Fitting a helical minibinder to a DUF2203 protein

How does a small protein grip a surface where charged, polar and oily side chains lie side by side? Covering the oily groups can favor binding, but stripping water from a charge is costly unless a partner takes its place. This is the problem posed by our target, a DUF2203 domain-containing protein from Myxococcota. All structures and outcomes here are computed, and no experiment backs the predicted quality of any interface.

The target sequence, possibly a single domain of the protein: MDDTRVFTLEAVNAMVPRLSEIVGKQLERRSAIESLLTQLGRKLGDVPERLVLDPSDPADVRMLKEDLVVRIEEYQASWKQIEAMGAVLKDPRIGLLDFYGTVDGRLVWLCWKYPEREVAFYHGLEEGYAGRKPIGASLKLRLLN

The starting binder, 91 residues long: KKKLKKLKKLYFYIADFLFNNKDIDDDDIEEFIEMIEEAIKDDDDDDDEVKKIVEALKDILYLLSNRDIEEAIEKVKKYLSEYISYLLGIQ

Backbone model:
Amino acid sequence: MDDTRVFTLEAVNAMVPRLSEIVGKQLERRSAIESLLTQLGRKLGDVPERLVLDPSDPADVRMLKEDLVVRIEEYQASWKQIEAMGAVLKDPRIGLLDFYGTVDGRLVWLCWKYPEREVAFYHGLEEGYAGRKPIGASLKLRLLN
Amino acid sequence: KKKLKKLKKLYFYIADFLFNNKDIDDDDIEEFIEMIEEAIKDDDDDDDEVKKIVEALKDILYLLSNRDIEEAIEKVKKYLSEYISYLLGIQ
């Protein structure tokens, strides 16, 4: 049976310190990958679709490719870790994650962006980051009734 | 084909400098501006890939002319996102 993992606000907020740690490192890894891609592109005149070691590669190109392969594998593995925690990765460039939640019995995205200290916003399933609304006192008051 | 490679080589030369050099001065910027202007001055090519890289170079040219180095770096990051997505196979 396939179930959509739906989270309470409290459950996602309990994960935020760990999300911040992992996503912060992911943004650092992405920056390192970007730096290595510019170096590789400068040496080759383009970035190849695959980072395949070629016997004719000069040593510096070989080292860049080997470094990139390792960093890309680490980058992929950590995003898979984030997804296993129940996050939907919306924009890896800025660390934007959504979690399924409910507001007034309706399915919504609980929206978190690195380095926000808590989930403070939500949006409808058909809306993106730009349409996110604050989880304000009025919503919390309704939950107390 | 050969034009595309030259244009991409120039783009990555400037991109590498922007990402990996902390002491960019006006002489560096003026040199990059001249290199881009020379590279694109006769651009009539209808090839979609050539048009794409020429547009990317024009974006960098505009930002460097305004000495907006941080925004130029952000444009390079956007250009690289396509490669990163392609290498990852998902993004």

The binder meets the target with its first and fourth helices. The first lies along the target helix bearing Thr38 and Arg42 and reaches the loop at Asp46. The fourth passes target Arg30 and Leu37 and ends near Ile72 and Tyr75. Each trial edits the baseline, meaning the best design so far, and is compared with it.

1. What happens with Glu82→Ile, at a fourth-helix position that makes no steady contact with the target? Predicted affinity increases, and this design becomes the baseline. Ile82 makes no steady contact either. Elsewhere, binder Leu87 gains target Arg50, and binder Asn20 loses its hydrogen bond to target Thr38. These shifts do not readily explain the gain, which may be indirect.

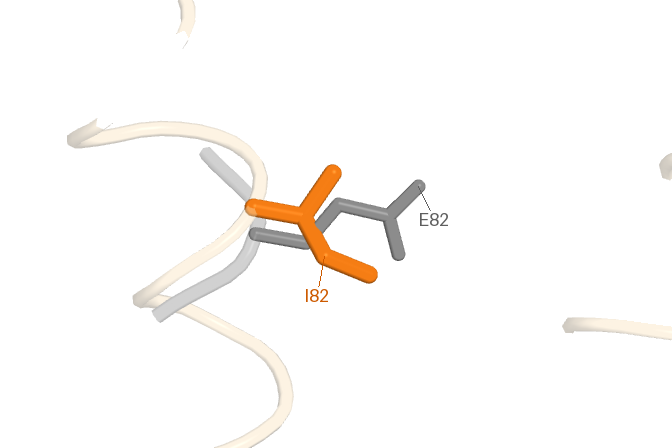
Glu82→Ile, with the old side chain gray and the new one orange; target residues are blue in these close-ups, but none is near enough to appear here. Each close-up shows one of several predicted models, with close polar atoms joined by dashes; the description keeps to bonds found in a majority of the models.

2. How does the binder respond to Leu80→Glu, where the fourth-helix leucine rests against target Glu34? Predicted binding is far weaker, and the edit is dropped. The binder no longer has a reliably modelled position. A likely cause is that the edit removes nonpolar surface and puts one negative charge beside another.

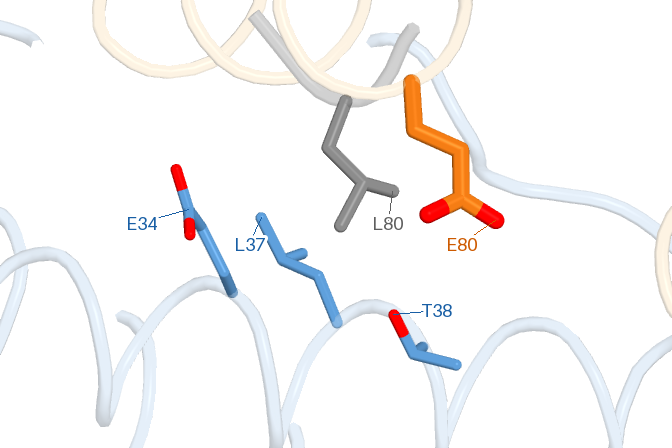
Leu80→Glu with target Glu34, Leu37 and Thr38.

3. What about Leu87→Lys, late in the fourth helix, where leucine touches target Arg50, Leu51 and Ile72? The variant is a poorer predicted binder, so leucine stays. Lys87 only grazes target Glu49, and its neighbors rearrange, with binder Leu88 trading target Tyr75 for Leu37 and Leu51. The oily patch at target Leu51 and Ile72 probably has little to offer a charged amine.

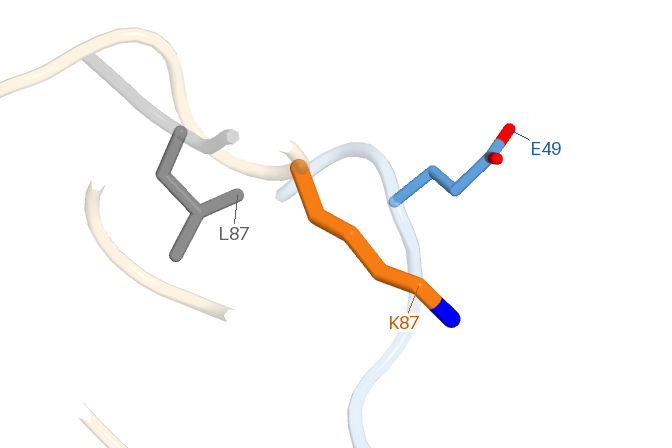
Leu87→Lys with target Glu49, the old binder laid onto the new pose.

4. What follows from Ala15→Gly + Asp16→Tyr + Phe19→Tyr in the first helix? All three original residues touch target Thr38; Asp16 also meets Gln39 and forms a salt bridge with Arg42, while Phe19 meets Glu34. Predicted affinity decreases sharply, and the set is discarded. No dependable pose emerges. Glycine can loosen a helix and tyrosine cannot supply the salt bridge, but we cannot divide the blame among the edits.

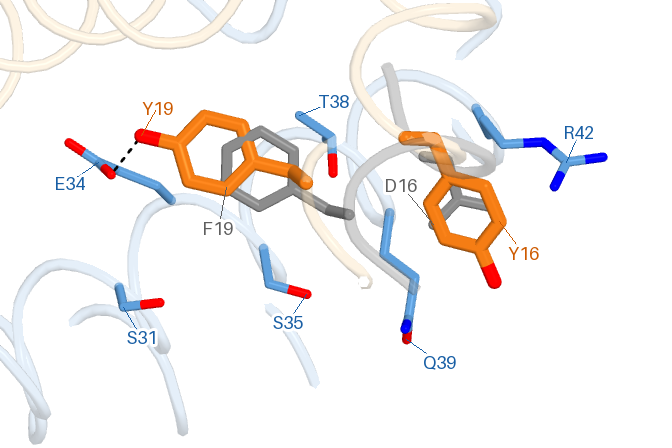
Asp16→Tyr and Phe19→Tyr with target Ser31, Glu34, Ser35, Thr38, Gln39 and Arg42.

5. What does Ile84→Tyr do in the fourth helix, where isoleucine nestles against target Arg30, Ile33 and Leu37? This design is expected to be a much weaker binder and is set aside. Tyr84 touches target Glu34 and Leu37 and hydrogen-bonds to Thr38, but leaves Arg30 and Ile33. Binder Ser81 loses its hydrogen bond to target Arg30, and binder Leu87 loses target Ile72. The ring seems too large for the spot, so a new hydrogen bond comes at the expense of the surrounding fit.

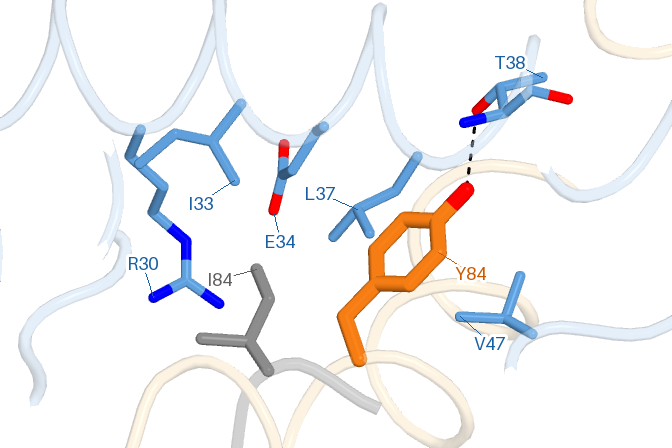
Ile84→Tyr with target Arg30, Ile33, Glu34, Leu37, Thr38 and Val47.

6. How does Phe12→Arg fare, given that this first-helix ring lies against target Gly41, Asp46 and Val47? Predicted binding is much weaker, and phenylalanine remains. The arrangement of the complex becomes uncertain. Although arginine could in principle pair with target Asp46, the surface over Gly41 and Val47 probably needs nonpolar cover, and target Arg42 may repel the new charge.

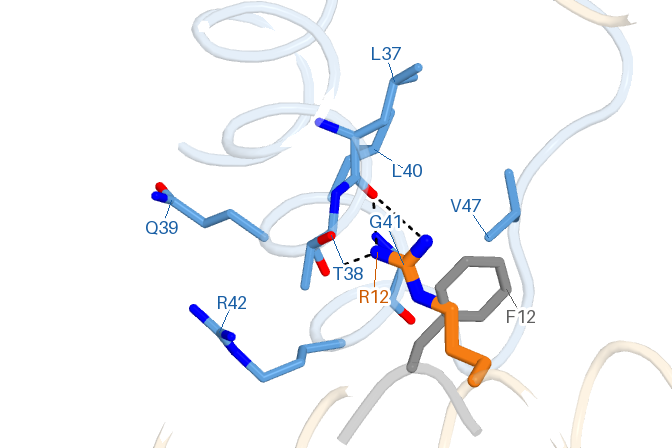
Phe12→Arg with target Leu37 through Arg42, and Val47.

7. And Phe19→Glu, replacing a first-helix ring that contacts target Glu34 and Thr38? The result is a far poorer predicted binder, which is not kept. Again the binder cannot be placed with confidence. As at binder position 80, a carboxylate brought near target Glu34 is a plausible culprit, along with the loss of nonpolar contact.

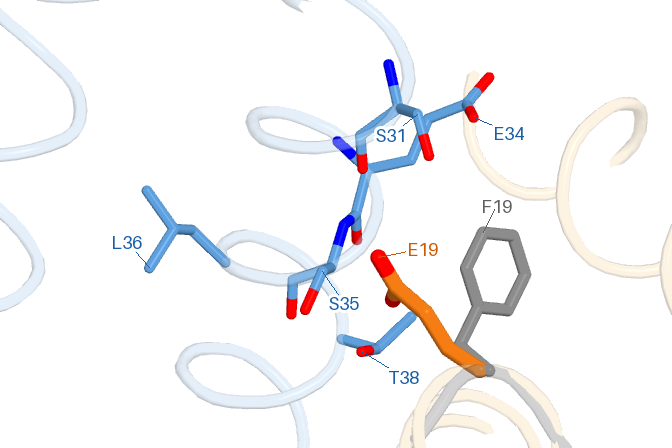
Phe19→Glu with target Ser31, Glu34, Ser35, Leu36 and Thr38, the variant laid onto the earlier pose.

8. What comes of Leu88→Thr at the end of the fourth helix, where leucine touches target Tyr75 and Gln76 and makes a backbone hydrogen bond to Gln76? Predicted binding is stronger, and Thr88 joins Ile82 in the baseline. Threonine keeps that hydrogen bond and sits against target Ile72 and Tyr75. Binder Ile90 gains target Tyr75 and Gln76, while binder Leu80 gains target Thr38. The smaller side chain may let the helix and its tail settle closer.

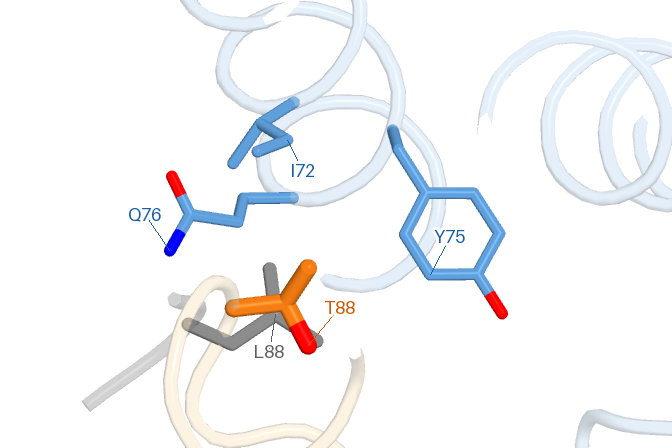
Leu88→Thr with target Ile72, Tyr75 and Gln76.

9. What should we expect from Phe12→Tyr + Tyr83→Trp + Ile84→Leu? Phe12 now covers target Gly41, Arg42, Asp46 and Val47; Tyr83 hydrogen-bonds to target Asp46 and touches Val47; Ile84 meets target Arg30, Ile33, Glu34 and Leu37. Predicted affinity decreases, so the baseline stands. Tyr12 and Leu84 keep the same partners, while Trp83 hydrogen-bonds to the backbone of target Val47 instead of to Asp46. Binder Asp16 and Leu80 lose target Thr38, and binder Ser81 loses target Arg30. Together these conservative edits seem to disturb the fit, though none can be singled out.

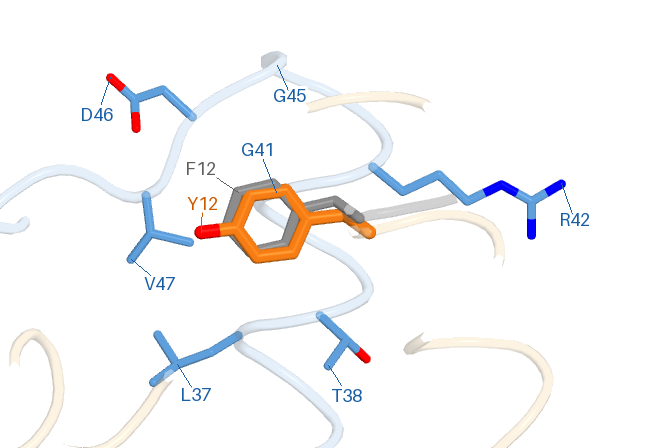
Phe12→Tyr with target Leu37, Thr38, Gly41, Arg42, Gly45, Asp46 and Val47.

10. What does Phe19→Ile make of the ring's place beside target Glu34 and Thr38? Predicted affinity is about the same, and the baseline keeps phenylalanine. Ile19 contacts target Ser35 and Thr38, and binder Asn20 also leans on Ser35. Set beside the glutamate trial, this suggests that the position favors nonpolar character without requiring a ring.

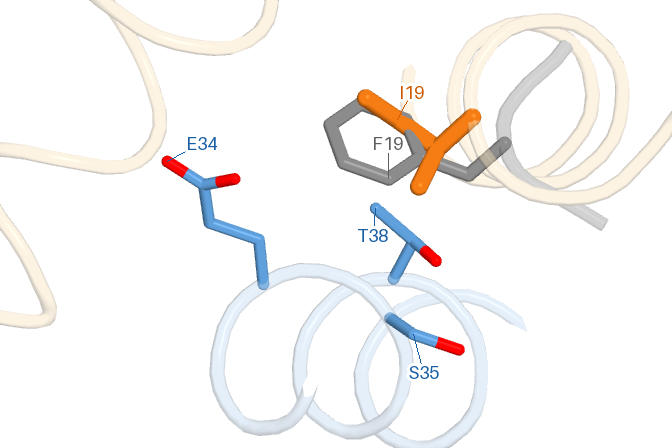
Phe19→Ile with target Glu34, Ser35 and Thr38.

11. What is the effect of Glu31→Asp, in the binder's second helix and without steady target contact? Predicted binding is essentially unchanged, and the edit is not adopted. Aspartate likewise stays clear of the target and keeps the same charge, so the interface presumably has little to notice.

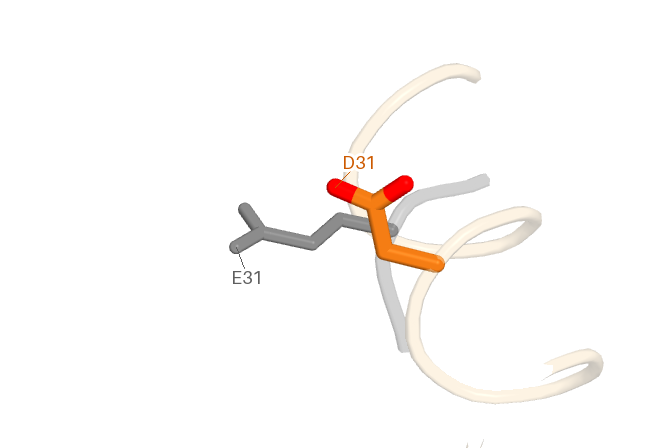
Glu31→Asp, with no target residue near enough to draw.

12. How about Glu74→Lys, reversing the charge of a fourth-helix residue with no lasting target contact? The variant is expected to bind about as well as the baseline, which stays. Lys74 finds no steady partner, although binder Gln91 gains a backbone hydrogen bond to target Arg30. Charge at this position appears to matter little.

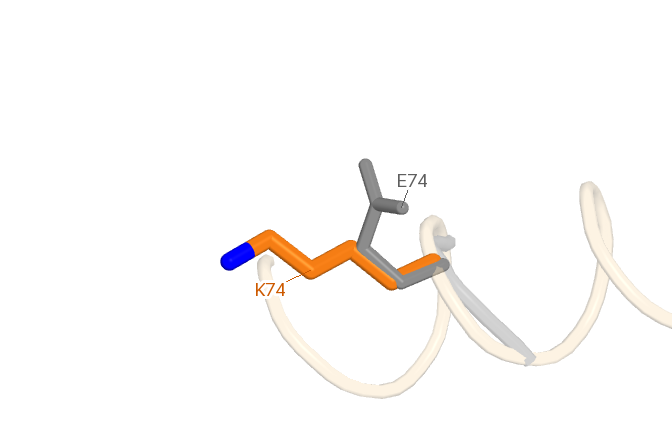
Glu74→Lys, with no target residue in range to be drawn.

13. What happens when Phe12→Leu replaces the ring over target Gly41, Arg42, Asp46 and Val47? Predicted affinity holds roughly level, and Phe12 is retained. Leucine keeps all of those partners except Arg42. Binder Ala15 loses target Thr38, and binder Tyr83 gives up its hydrogen bond to target Asp46 while gaining contact with Glu49. Nonpolar cover, which leucine offers and arginine's charged tip does not, seems to count for more than aromaticity.

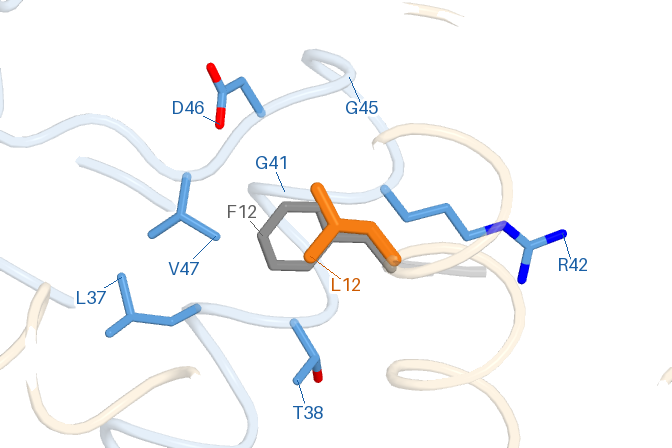
Phe12→Leu with target Leu37, Thr38, Gly41, Arg42, Gly45, Asp46 and Val47.

14. Where does Phe12→Glu + Tyr86→Phe + Ile90→Thr lead? Phe12 covers the target patch around Gly41 and Val47, Tyr86 touches target Glu49, and Ile90, in the binder's tail, meets target Tyr75, Gln76, Trp79 and Pro92. Predicted binding is far weaker, and none of the edits survives. There is no trustworthy pose to inspect. A carboxylate near target Asp46 is suspect, but so is a more polar tail, and this trial cannot separate the edits.

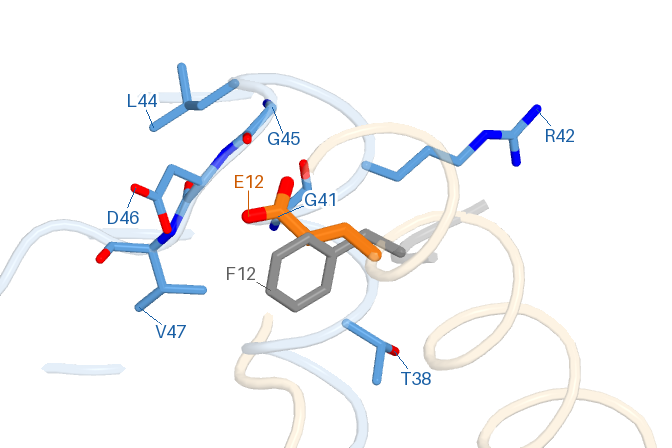
Phe12→Glu with target Thr38, Gly41, Arg42 and Leu44 through Val47, the variant laid onto the earlier pose.

15. What does Asp16→Glu do, lengthening an acid that touches target Thr38 and Gln39 and pairs with Arg42? The design is neither a better nor a poorer predicted binder, so aspartate stays. Glu16 preserves the salt bridge and the Gln39 contact but leaves Thr38, and binder Asn20 loses its hydrogen bond to target Ser35. The flexible arginine can apparently accommodate either acid.

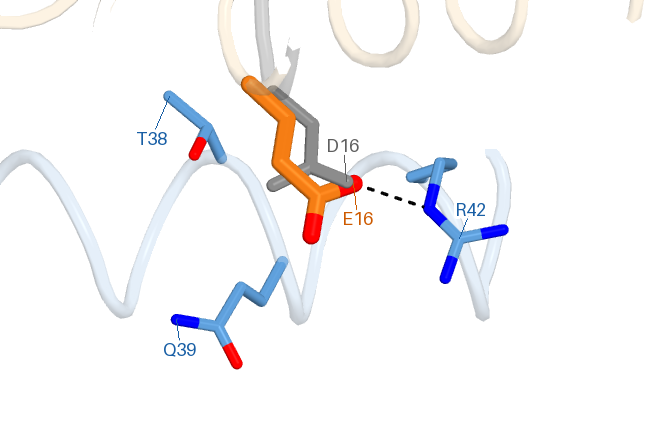
Asp16→Glu with target Thr38, Gln39 and Arg42.

16. How does Phe12→Met + Ala15→Leu + Leu87→Ala turn out? Phe12 lies over the target's Gly41 patch, Ala15 touches target Thr38, and Leu87 now contacts target Leu37, Leu51 and Ile72. Predicted affinity decreases greatly, and the edits are rejected. Met12 keeps target Gly41, Asp46 and Val47, but Leu15 only skims Thr38, and Ala87 just brushes Ile72 and Gln76. Binder Lys77 loses target Glu34, and binder Tyr83 loses its hydrogen bond to target Asp46. Lost bulk at position 87 may contribute, though its share is not isolated.

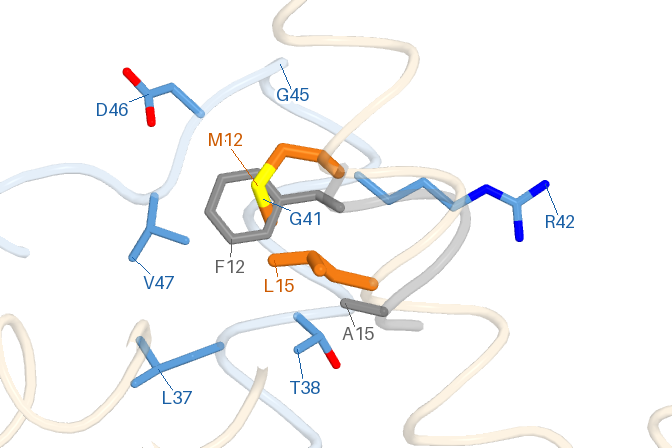
Phe12→Met and Ala15→Leu with target Leu37, Thr38, Gly41, Arg42, Gly45, Asp46 and Val47.

17. What about Tyr83→Leu alone, where tyrosine hydrogen-bonds to target Asp46 and rests on Val47? This is expected to be a weaker binder, and tyrosine stays. Leu83 still touches Val47 but cannot make the hydrogen bond. Since that bond also vanishes in trial 13 at no clear cost, the ring's size and shape probably matter along with its hydroxyl.

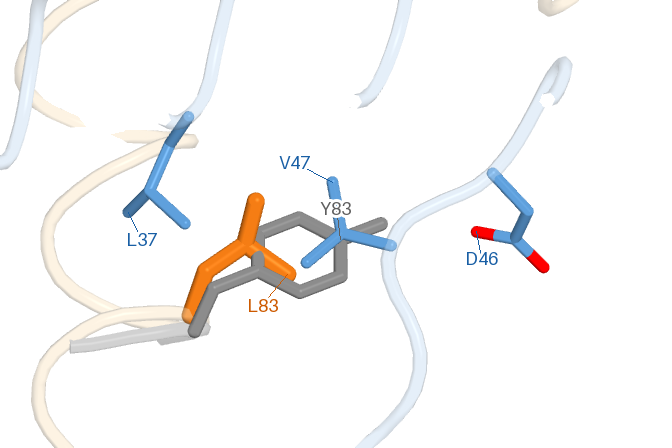
Tyr83→Leu with target Leu37, Asp46 and Val47.

18. What results from Leu87→Ser, at the residue spanning target Leu37, Leu51 and Ile72? Predicted binding is weaker, leaving the baseline as it is. Of those partners, serine reaches only Ile72. Binder Phe12 loses target Arg42, while binder Gln91 gains a backbone hydrogen bond to target Arg30. With the lysine and alanine variants, this suggests that the patch needs a side chain both sizable and nonpolar.

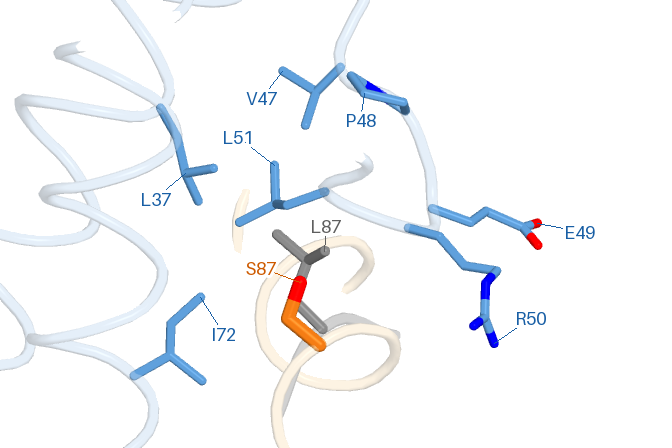
Leu87→Ser with target Leu37, Val47 through Leu51, and Ile72.

19. What do we get from Phe19→Ile + Lys78→Pro + Tyr86→Ile? Phe19 touches target Glu34 and Thr38, Lys78 in the fourth helix has no steady partner, and Tyr86 meets target Glu49. Predicted affinity increases, and all three edits enter the baseline. Ile19 lies against target Ser35, Ile86 keeps Glu49, and Pro78 makes no steady contact. Binder Asn20 adds a hydrogen bond to the backbone of target Ser35, binder Lys77 forms a salt bridge with target Glu34, and binder Phe12 loses target Arg42. Proline often bends a helix and might reposition Lys77, but that is conjecture. Phe19→Ile alone was neutral, so the gain likely involves the other edits or the combination.

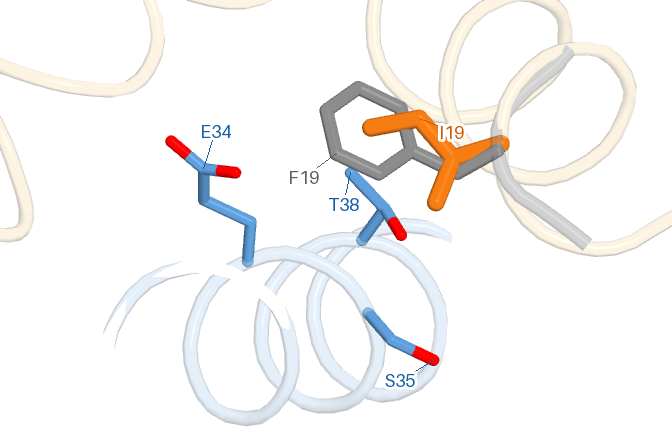
Phe19→Ile with target Glu34, Ser35 and Thr38.

The best design overall is the one from trial 19, carrying Phe19→Ile + Lys78→Pro + Glu82→Ile + Tyr86→Ile + Leu88→Thr. It is a far better predicted binder than the start, with a confidently modelled interface.

Its sequence: KKKLKKLKKLYFYIADFLINNKDIDDDDIEEFIEMIEEAIKDDDDDDDEVKKIVEALKDILYLLSNRDIEEAIEKVKPYLSIYISILTGIQ

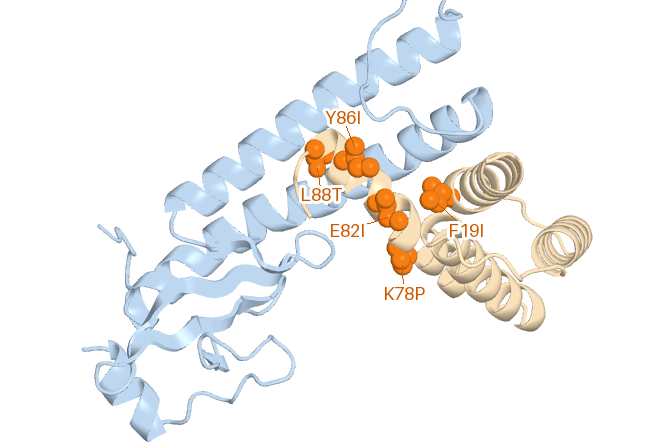
The final complex, with the target pale blue, the binder pale orange and side chains that differ from the start as orange spheres.

So what does this target want? On the binder's first helix, the predictions favor a sizable nonpolar residue at position 12, phenylalanine or leucine, over target Gly41 and Val47. Position 19 takes phenylalanine or isoleucine near target Ser35, and either acid at 16 can pair with target Arg42.

On the fourth helix, they favor leucine at 80, isoleucine at 84 and leucine at 87, covering the target's oily stretch of Ile33, Leu37, Leu51 and Ile72. Tyrosine suits 83, beside target Asp46 and Val47. The smaller threonine suits 88, with binder Ile90 lying against target Tyr75 and Trp79, and isoleucine is favored at 82 for reasons the contacts leave unclear. Binder Lys8 and Lys77 add salt bridges to target Asp46 and Glu34, though neither lysine is edited here.

The predictions argue against acids at binder positions 19 and 80 near target Glu34, charge at 12, a bulky ring at 84, leucine in place of the ring at 83, and small or charged side chains at 87.